# A nanobody against an Opitutae cytochrome c domain

## The starting design

The starting design was a nanobody directed at a cytochrome c domain-containing protein from an Opitutae bacterium.

Target sequence: MSADEDAPTYENLCAACHGADGRGRTPQGRKMKAGDLRESRLTDEQIARQIRHGSPAKTGSSAMPAVGRDLTDTEVEALVRVVKAFRPPAPPPK

Starting nanobody: DVQLQESGGGLVQAGGSLRLSCAASGSTSRIVAMGWWRQAPGKEREFVARIILSTVTDLADSVKGRFTISIDSAENTLALQMNRLKPEDTAVYYCFALDNRLYWGQGTQVTVSS

Predicted starting complex, target first:
């Protein structure tokens, strides 16, 4: 089960700062001023870029480390899906 | 593609309980969230509940304390336990699942009589 301890999952890579609920209200998230993923409007490509390369602190956002620098494209895409899942739910089509 | 099949709807008296189920089949390994919306006749669709990563739940204020959402990971089946039902809960309940796309079931009717 060693892969589970080091698996490239939201829990292992993101939740310490963003929280299990995506709100960024963990002690580390508050210290680093992690964004609330429920409010994010980033595109898939922007999320993937931040996972791989991080982002500096800038207008309207906190700095984020490159938590996924060495991940495969498939692993990054899986994290993008989880990150977007925290956003408000959409109604069914008419 | 993901296919969703709801079950468990029906007629129940006010104050009663129902348990809805939603079985997901197909390419389900990428699903990150599942949940329920409902639509009463003549009304707009209303969010009911969702579960994210099988752990984080989000319920509409109108159902908090009465409804519980859970997922059986062994069966890949979403459940909505609906207690202390009111006539206002009468609606068609739609299951959804999310990977990069939203998938919807065909709906199951819940009717709460007074």
């Amino acid at each position: 089960m060693s892969a589970d301890e080091d698996a490239p999952t939201y829990e292992n890579l993101c939740a310490a700062c963003h929280g299990a609920d995506g709100r960024g209200r963990t002690p580390q998230g508050r210290k680093m001023k992690a964004g609330d993923l429920r409010e994010s409007r980033l595109t898939d490509e922007q999320i993937a870029r931040q996972i791989r390369h991080g982002s500096p602190a800038k207008t309207g956002s906190s700095a984020m480390p490159a938590v996924g620098r060495d991940l495969t494209d498939t692993e990054v895409e899986a994290l993008v899906r989880v990150v977007k899942a925290f956003r408000p739910p959409a109604p069914p089509p008419k | 593609d993901v296919q969703l099949q709801e079950s468990g709807g029906g007629l129940v008296q006010a104050g009663g309980s129902l348990r809805l189920s939603c079985a997901a089949s197909g390419s389900t390994s990428r699903i990150v969230a599942m949940g329920w919306w409902r639509q009463a006749p003549g009304k707009e669709r209303e969010f009911v509940a969702r579960i994210i990563l099988s752990t984080v739940t989000d319920l509409a204020d109108s159902v908090k304390g009465r409804f519980t959402i859970s997922i059986d990971s062994a069966e890949n089946t979403l459940a909505l336990q609906m207690n202390r039902l009111k006539p206002e809960d009468t609606a068609v309940y739609y299951c959804f699942a999310l990977d990069n796309r939203l998938y919807w079931g065909q709906g199951t009717q819940v009717t709460v009589s007074s």

All structures and outcomes here were computed, so every statement about binding is a prediction rather than a measurement. Numbering runs sequentially along each chain and follows no antibody scheme.

The binder's CDR loops gathered around the target's helical stretch from Arg81 to Phe86, with CDR2 also reaching a loop at Ala20 and Asp21. Binder framework residues Trp37, Arg45, Phe47 and Trp104 lay against the target's proline-rich tail. Each mutant was made from, and compared with, the best design up to that point, called the reference.

## CDR1 and CDR3 along the helix and tail

The first mutant combined R30W in CDR1 with D99E in CDR3. Arg30 had formed a salt bridge with the target's Glu77, packed against its Arg81 despite their like charges, and made a backbone hydrogen bond there. Asp99 had only grazed Arg81. Together, the swaps appeared to disfavor predicted binding. The mutant could not be placed reliably, leaving the cause open.

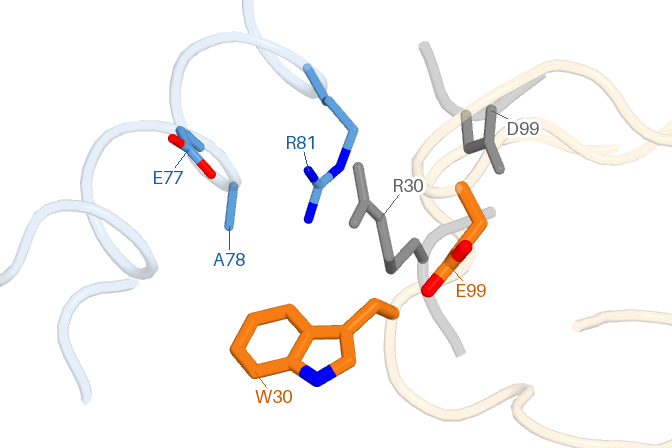
R30W and D99E near target Glu77, Ala78 and Arg81, with old side chains in gray, new ones in orange and target residues in blue. Each close-up shows one of several predicted models, with close polar atoms joined by dashes; the discussion ignores those that don't recur across predictions.

Next came T57L in CDR2 and L98F in CDR3. Thr57 had no stable contact, while Leu98 rested on the target's Ala85. Against the reference, this mutant was predicted to bind tighter, and it became the new reference. Leu57 still lacked a partner, but Phe98 covered target Lys84 as well as Ala85. The binder's Asn100 traded its hydrogen bond to target Glu77 for bonds to Asp44 and Lys84. The ring plausibly covered the helix better, although the swaps were not tested separately.

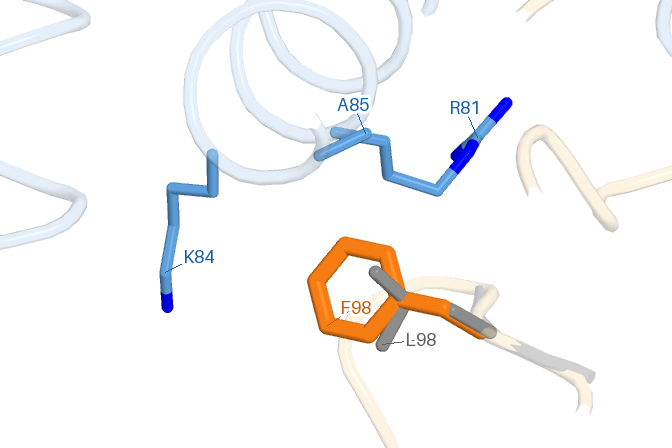
L98F beside target Arg81, Lys84 and Ala85.

R30L and V32I changed CDR1 residues that both leaned on the target's Arg81. With them, the target was expected to find the binder a looser partner. Ile32 spread onto target Val82 and Ala85, but Leu30 held no steady contact, and binder Asn100 lost its bond to target Asp44. The extra packing apparently did not offset the losses.

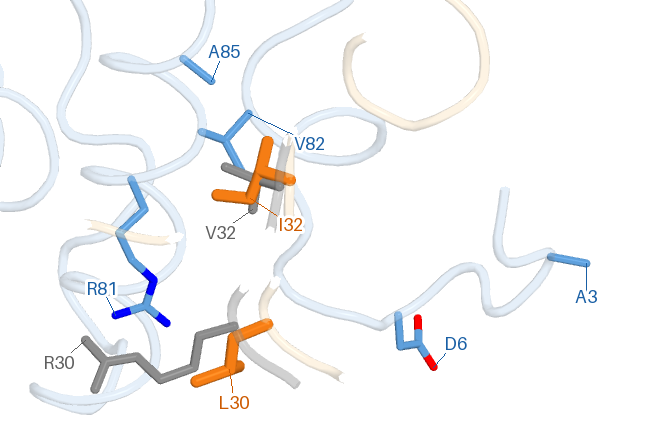
V32I and R30L with target Ala3, Asp6, Arg81, Val82 and Ala85.

F96W and L102S altered CDR3 residues that brushed the target's Pro89 and Ala90, respectively. The pair seemed to hurt modelled binding. Trp96 packed on Pro89 and Ser102 only skimmed it, while binder Trp37 and Arg45 lost their hydrogen bonds to the tail's backbone. The larger ring may have nudged the tail out of position.

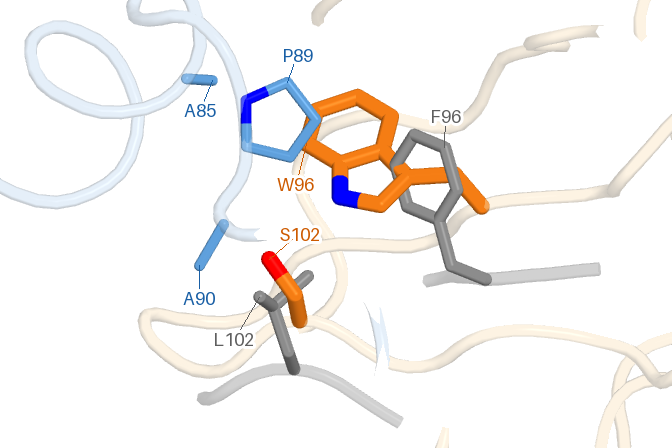
F96W and L102S near target Ala85, Pro89 and Ala90.

## The CDR2 rim

T55R replaced a CDR2 threonine that had no lasting contact. Taken on its own, it appeared neutral for predicted binding and was not kept. Arg55 formed a salt bridge with the target's Glu11, but exposed charge pairs often gain little over their interactions with water.

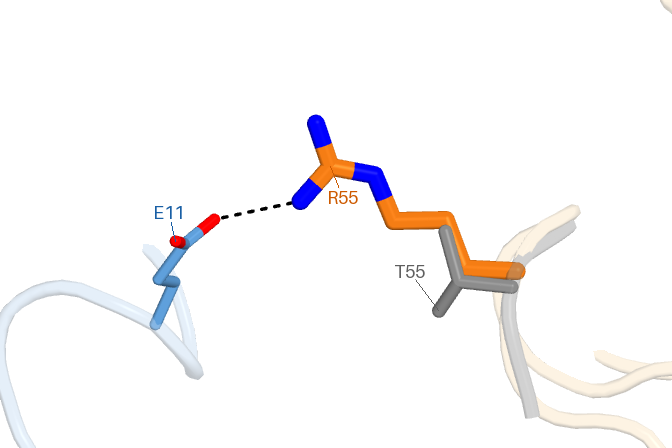
T55R and target Glu11.

## The helix face

S54G changed a CDR2 serine that stood clear of the target, and F98V removed the ring lying on target Lys84 and Ala85. This mutant was predicted to bind more weakly than the reference. Neither new residue made steady contact, and binder Asn100 lost its bonds to target Asp44 and Lys84. Valine was probably too short to reach the helix.

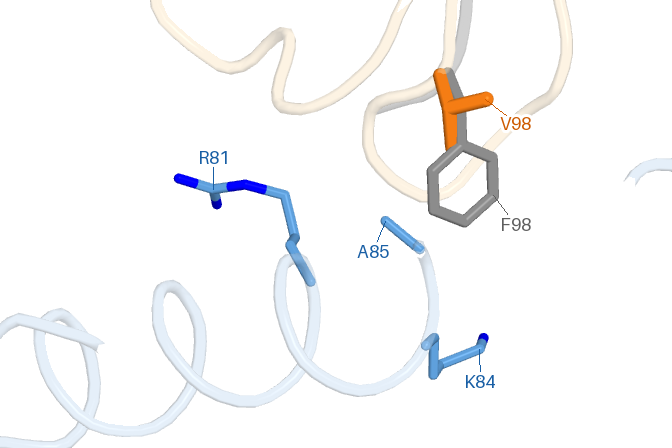
F98V with target Arg81, Lys84 and Ala85.

F98H and N100S changed the same ring along with the asparagine that bonded to target Asp44 and Lys84. The target was expected to hold this mutant more loosely. The pose shifted, His98 scarcely reached Ala85, and Ser100 retained only packing on Arg81. A more polar ring and a shorter hydrogen-bonding side chain could each have contributed.

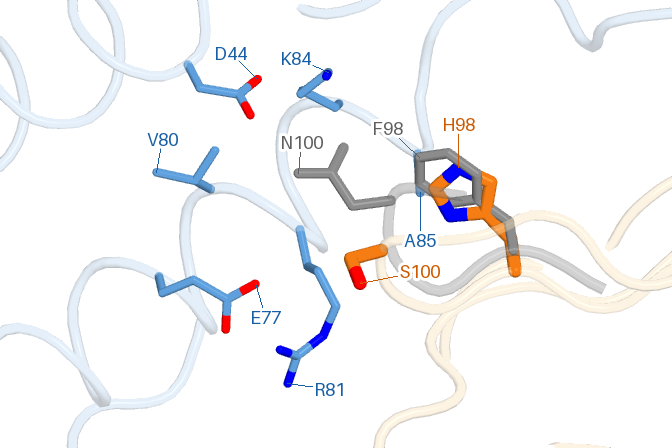
N100S and F98H with target Asp44, Glu77, Val80, Arg81, Lys84 and Ala85.

R30Q and F96M replaced the arginine lying against target Arg81 and the ring at the edge of Pro89. They seemed to hurt computed binding. Gln30 kept the packing without the backbone hydrogen bond, and Met96 found no stable partner. Binder Trp37 and Arg45 again lost their bonds to the tail, as with F96W, suggesting that Phe96 helped seat it.

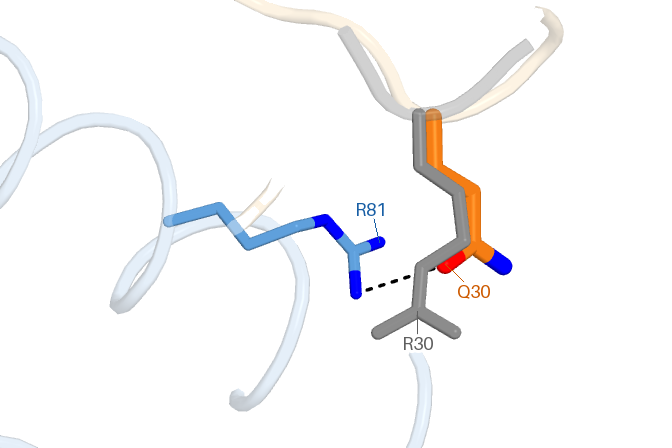
R30Q beside target Arg81.

R30L returned, this time with F98W, changing the residues over target Arg81 and over Lys84 and Ala85. Together they appeared to leave predicted binding about the same, and the reference stayed. Leu30 packed on Arg81, while Trp98 preserved the ring's packing and added a hydrogen bond to the Arg81 backbone. Position 98 seemed to accept a larger aromatic, though a gain there could have masked a loss at 30.

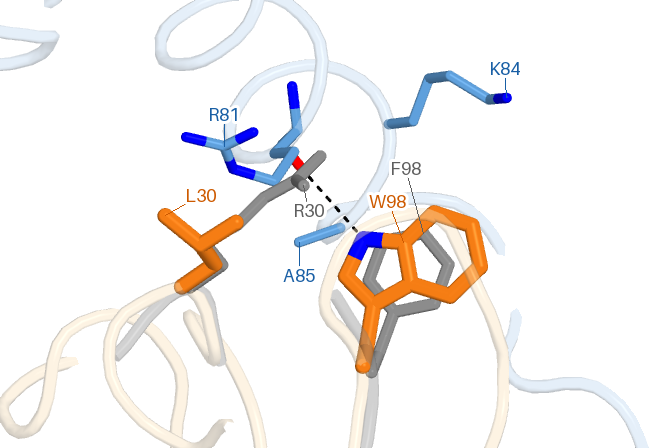
F98W and R30L with target Arg81, Lys84 and Ala85.

V32Y and A33F put rings into CDR1, where Val32 had packed on target Arg81 and Ala33 had just reached Ala85. The mutant was predicted to bind far more weakly. No dependable pose emerged, so crowding against the helix was only a plausible explanation.

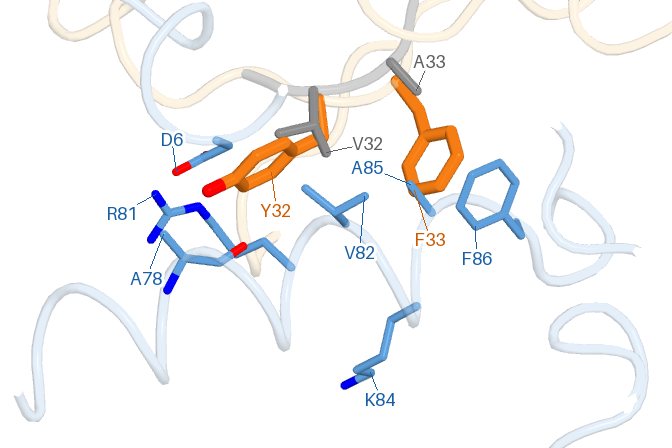
V32Y and A33F laid onto the earlier design's pose, with target Asp6, Ala78, Arg81, Val82, Lys84, Ala85 and Phe86.

## CDR2 between the helix and the Ala20 loop

V56T changed a valine resting on the target's Asp21. The target was expected to find this an essentially unchanged partner, and the swap was dropped. Thr56 kept that packing and hydrogen-bonded to the backbone of target Ala20, perhaps merely replacing a bond to water.

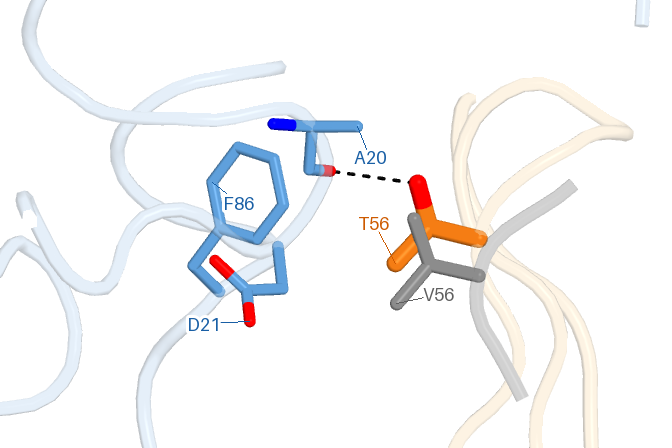
V56T with target Ala20, Asp21 and Phe86.

I52L was paired with S54G. Ile52 had packed on target Ala85 and Phe86, whereas Ser54 had no steady contact. The pair seemed to help modelled binding, and this mutant became the reference. Leu52 kept the same partners and Gly54 remained free. The binder's Leu57 now lay on target Asp21 and Phe86, while its Val56 left Asp21 and its Arg50 lost a bond to the Phe86 backbone. Leucine's different branching, glycine's flexibility, or both may have let CDR2 settle better.

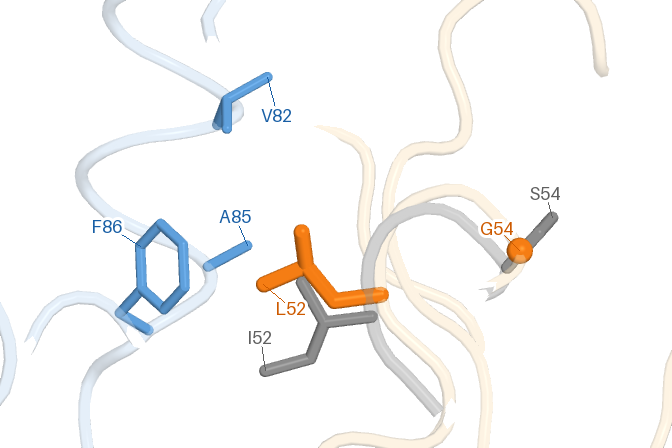
I52L and S54G near target Val82, Ala85 and Phe86.

L53W enlarged a leucine that packed on the target's Val82. On its own, it appeared to disfavor predicted binding. Trp53 lay on target Ala7 instead, and binder Leu52 lost contact with Ala85. A new salt bridge between binder Asp58 and target Arg38 did not compensate. The indole was probably too bulky for the spot beside Val82.

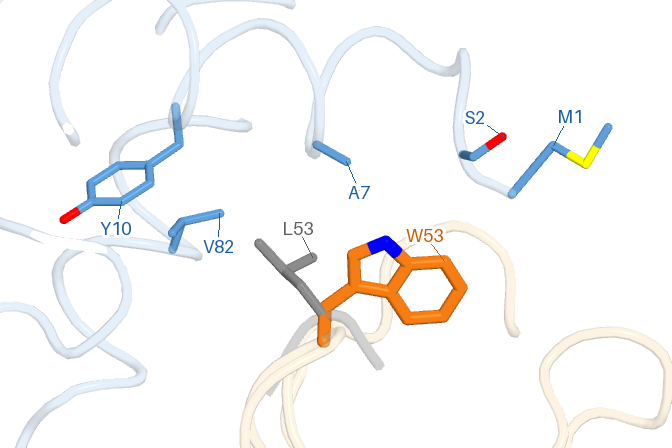
L53W with target Met1, Ser2, Ala7, Tyr10 and Val82.

L52I and F98L restored the starting residues at positions covering target Ala85 and Phe86, and Lys84 and Ala85, respectively. This mutant was predicted to bind far more weakly than the reference. Ile52 kept the same partners, but Leu98 missed Lys84, and binder Leu57 came away from target Asp21 and Phe86. Since Leu57 and Gly54 were still present, the result suggested that Leu52, Phe98 or both mattered to the earlier gains.

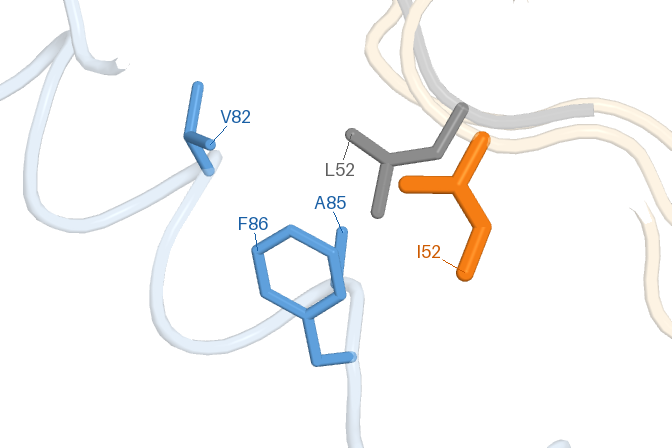
L52I beside target Val82, Ala85 and Phe86.

R30K and L52N changed the arginine on target Arg81 and the leucine on Ala85 and Phe86. The target was expected to find this mutant a looser partner. Lys30 kept the packing and the like-charge proximity but lost the backbone hydrogen bond. Asn52 bonded to the Ala85 backbone in place of the leucine's packing, likely a poor exchange on a nonpolar patch.

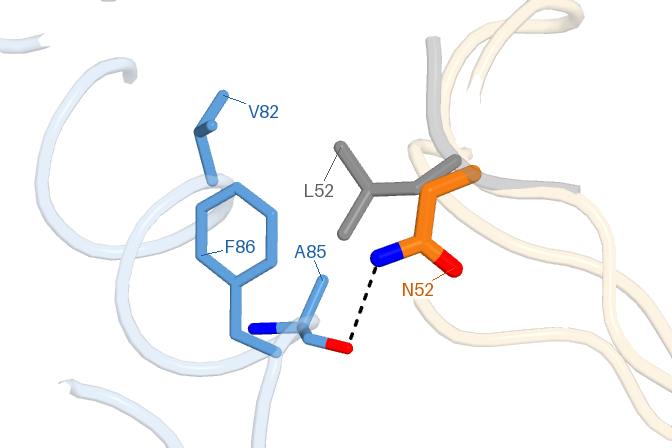
L52N beside target Val82, Ala85 and Phe86.

A33V and L52Y enlarged the alanine that skimmed target Ala85 and the leucine over Ala85 and Phe86. They seemed to hurt computed binding severely, and the mutant had no reliable pose. Both mutants that enlarged Ala33 fared this way, hinting at little room there, but each also carried another bulky swap.

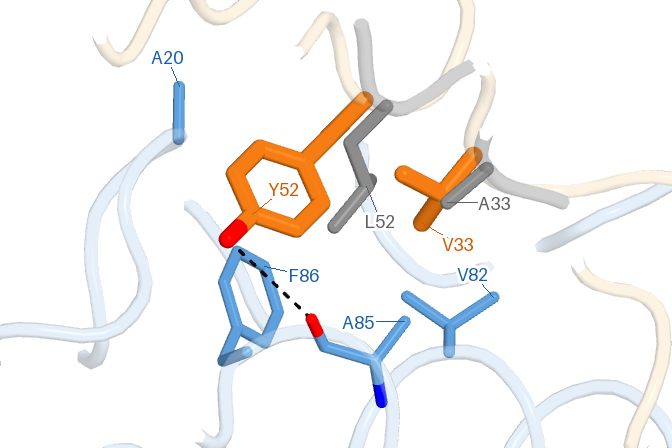
L52Y and A33V with target Ala20, Val82, Ala85 and Phe86.

## CDR3 beside the tail

L102N replaced a leucine that lightly touched the target's Ala90. Taken on its own, it appeared to favor predicted binding, and it was kept. Asn102 was just as peripheral, but binder Trp104 now packed on Ala90 and hydrogen-bonded to its backbone. The benefit was probably indirect, through the seating of Trp104. Polarity alone was not shown to suffice, since serine here had accompanied F96W in a less favored mutant.

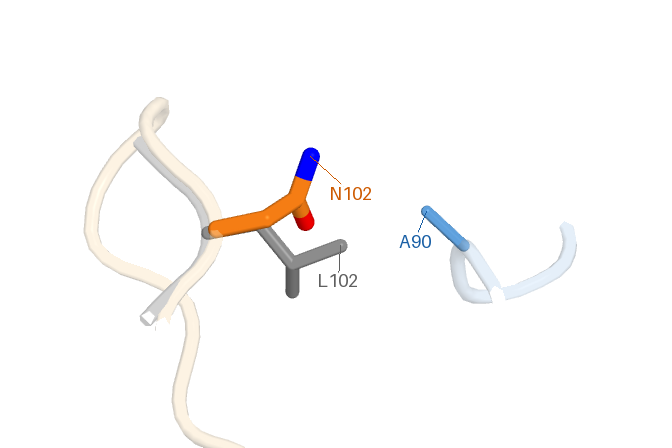
L102N beside target Ala90.

## What the target wants

The best design carried I52L, S54G, T57L, L98F and L102N. It was predicted to bind far better than the start, with a confidently modelled interface.

Final nanobody: DVQLQESGGGLVQAGGSLRLSCAASGSTSRIVAMGWWRQAPGKEREFVARILLGTVLDLADSVKGRFTISIDSAENTLALQMNRLKPEDTAVYYCFAFDNRNYWGQGTQVTVSS

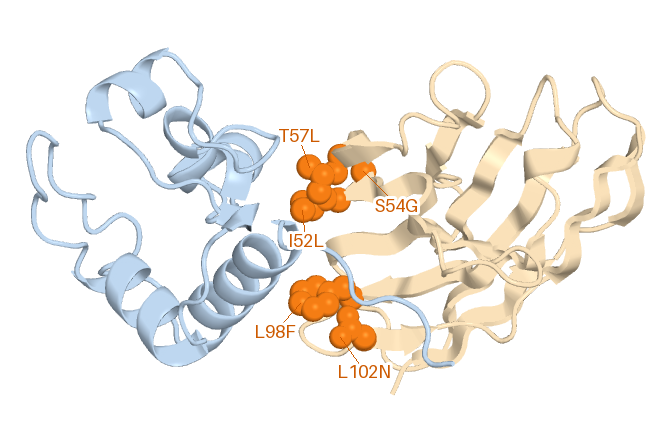
The whole final complex, with the target in pale blue, the binder in pale orange and side chains that differ from the start as orange spheres.

On the target's helix, the predictions favored a large aromatic at binder position 98 over Lys84 and Ala85, with Asn100 bonding to Asp44 and Lys84. They favored leucines at 52, 53 and 57 to cover the target's Val82, Ala85, Phe86 and Asp21, in a loop that also carried Gly54. No mutant that replaced binder Arg30 improved on its reference, despite that residue's closeness to target Arg81.

Along the tail, the favored designs kept binder Trp37, Arg45, Arg50 and Trp104 hydrogen-bonded to the target's backbone, with aromatic side chains, including Phe47, Tyr94 and Phe96, against its prolines. Of these, only Phe96 was varied. Asparagine was preferred to leucine at nearby position 102.

The predictions argued against added bulk at binder positions 32, 33, 52 and 53, polar residues at 52, and smaller ones at 98, although most of that evidence came from paired swaps. New polar contacts at rim positions 55 and 56 brought no predicted gain, so close nonpolar fit on the helix and a well-seated tail looked the better priorities.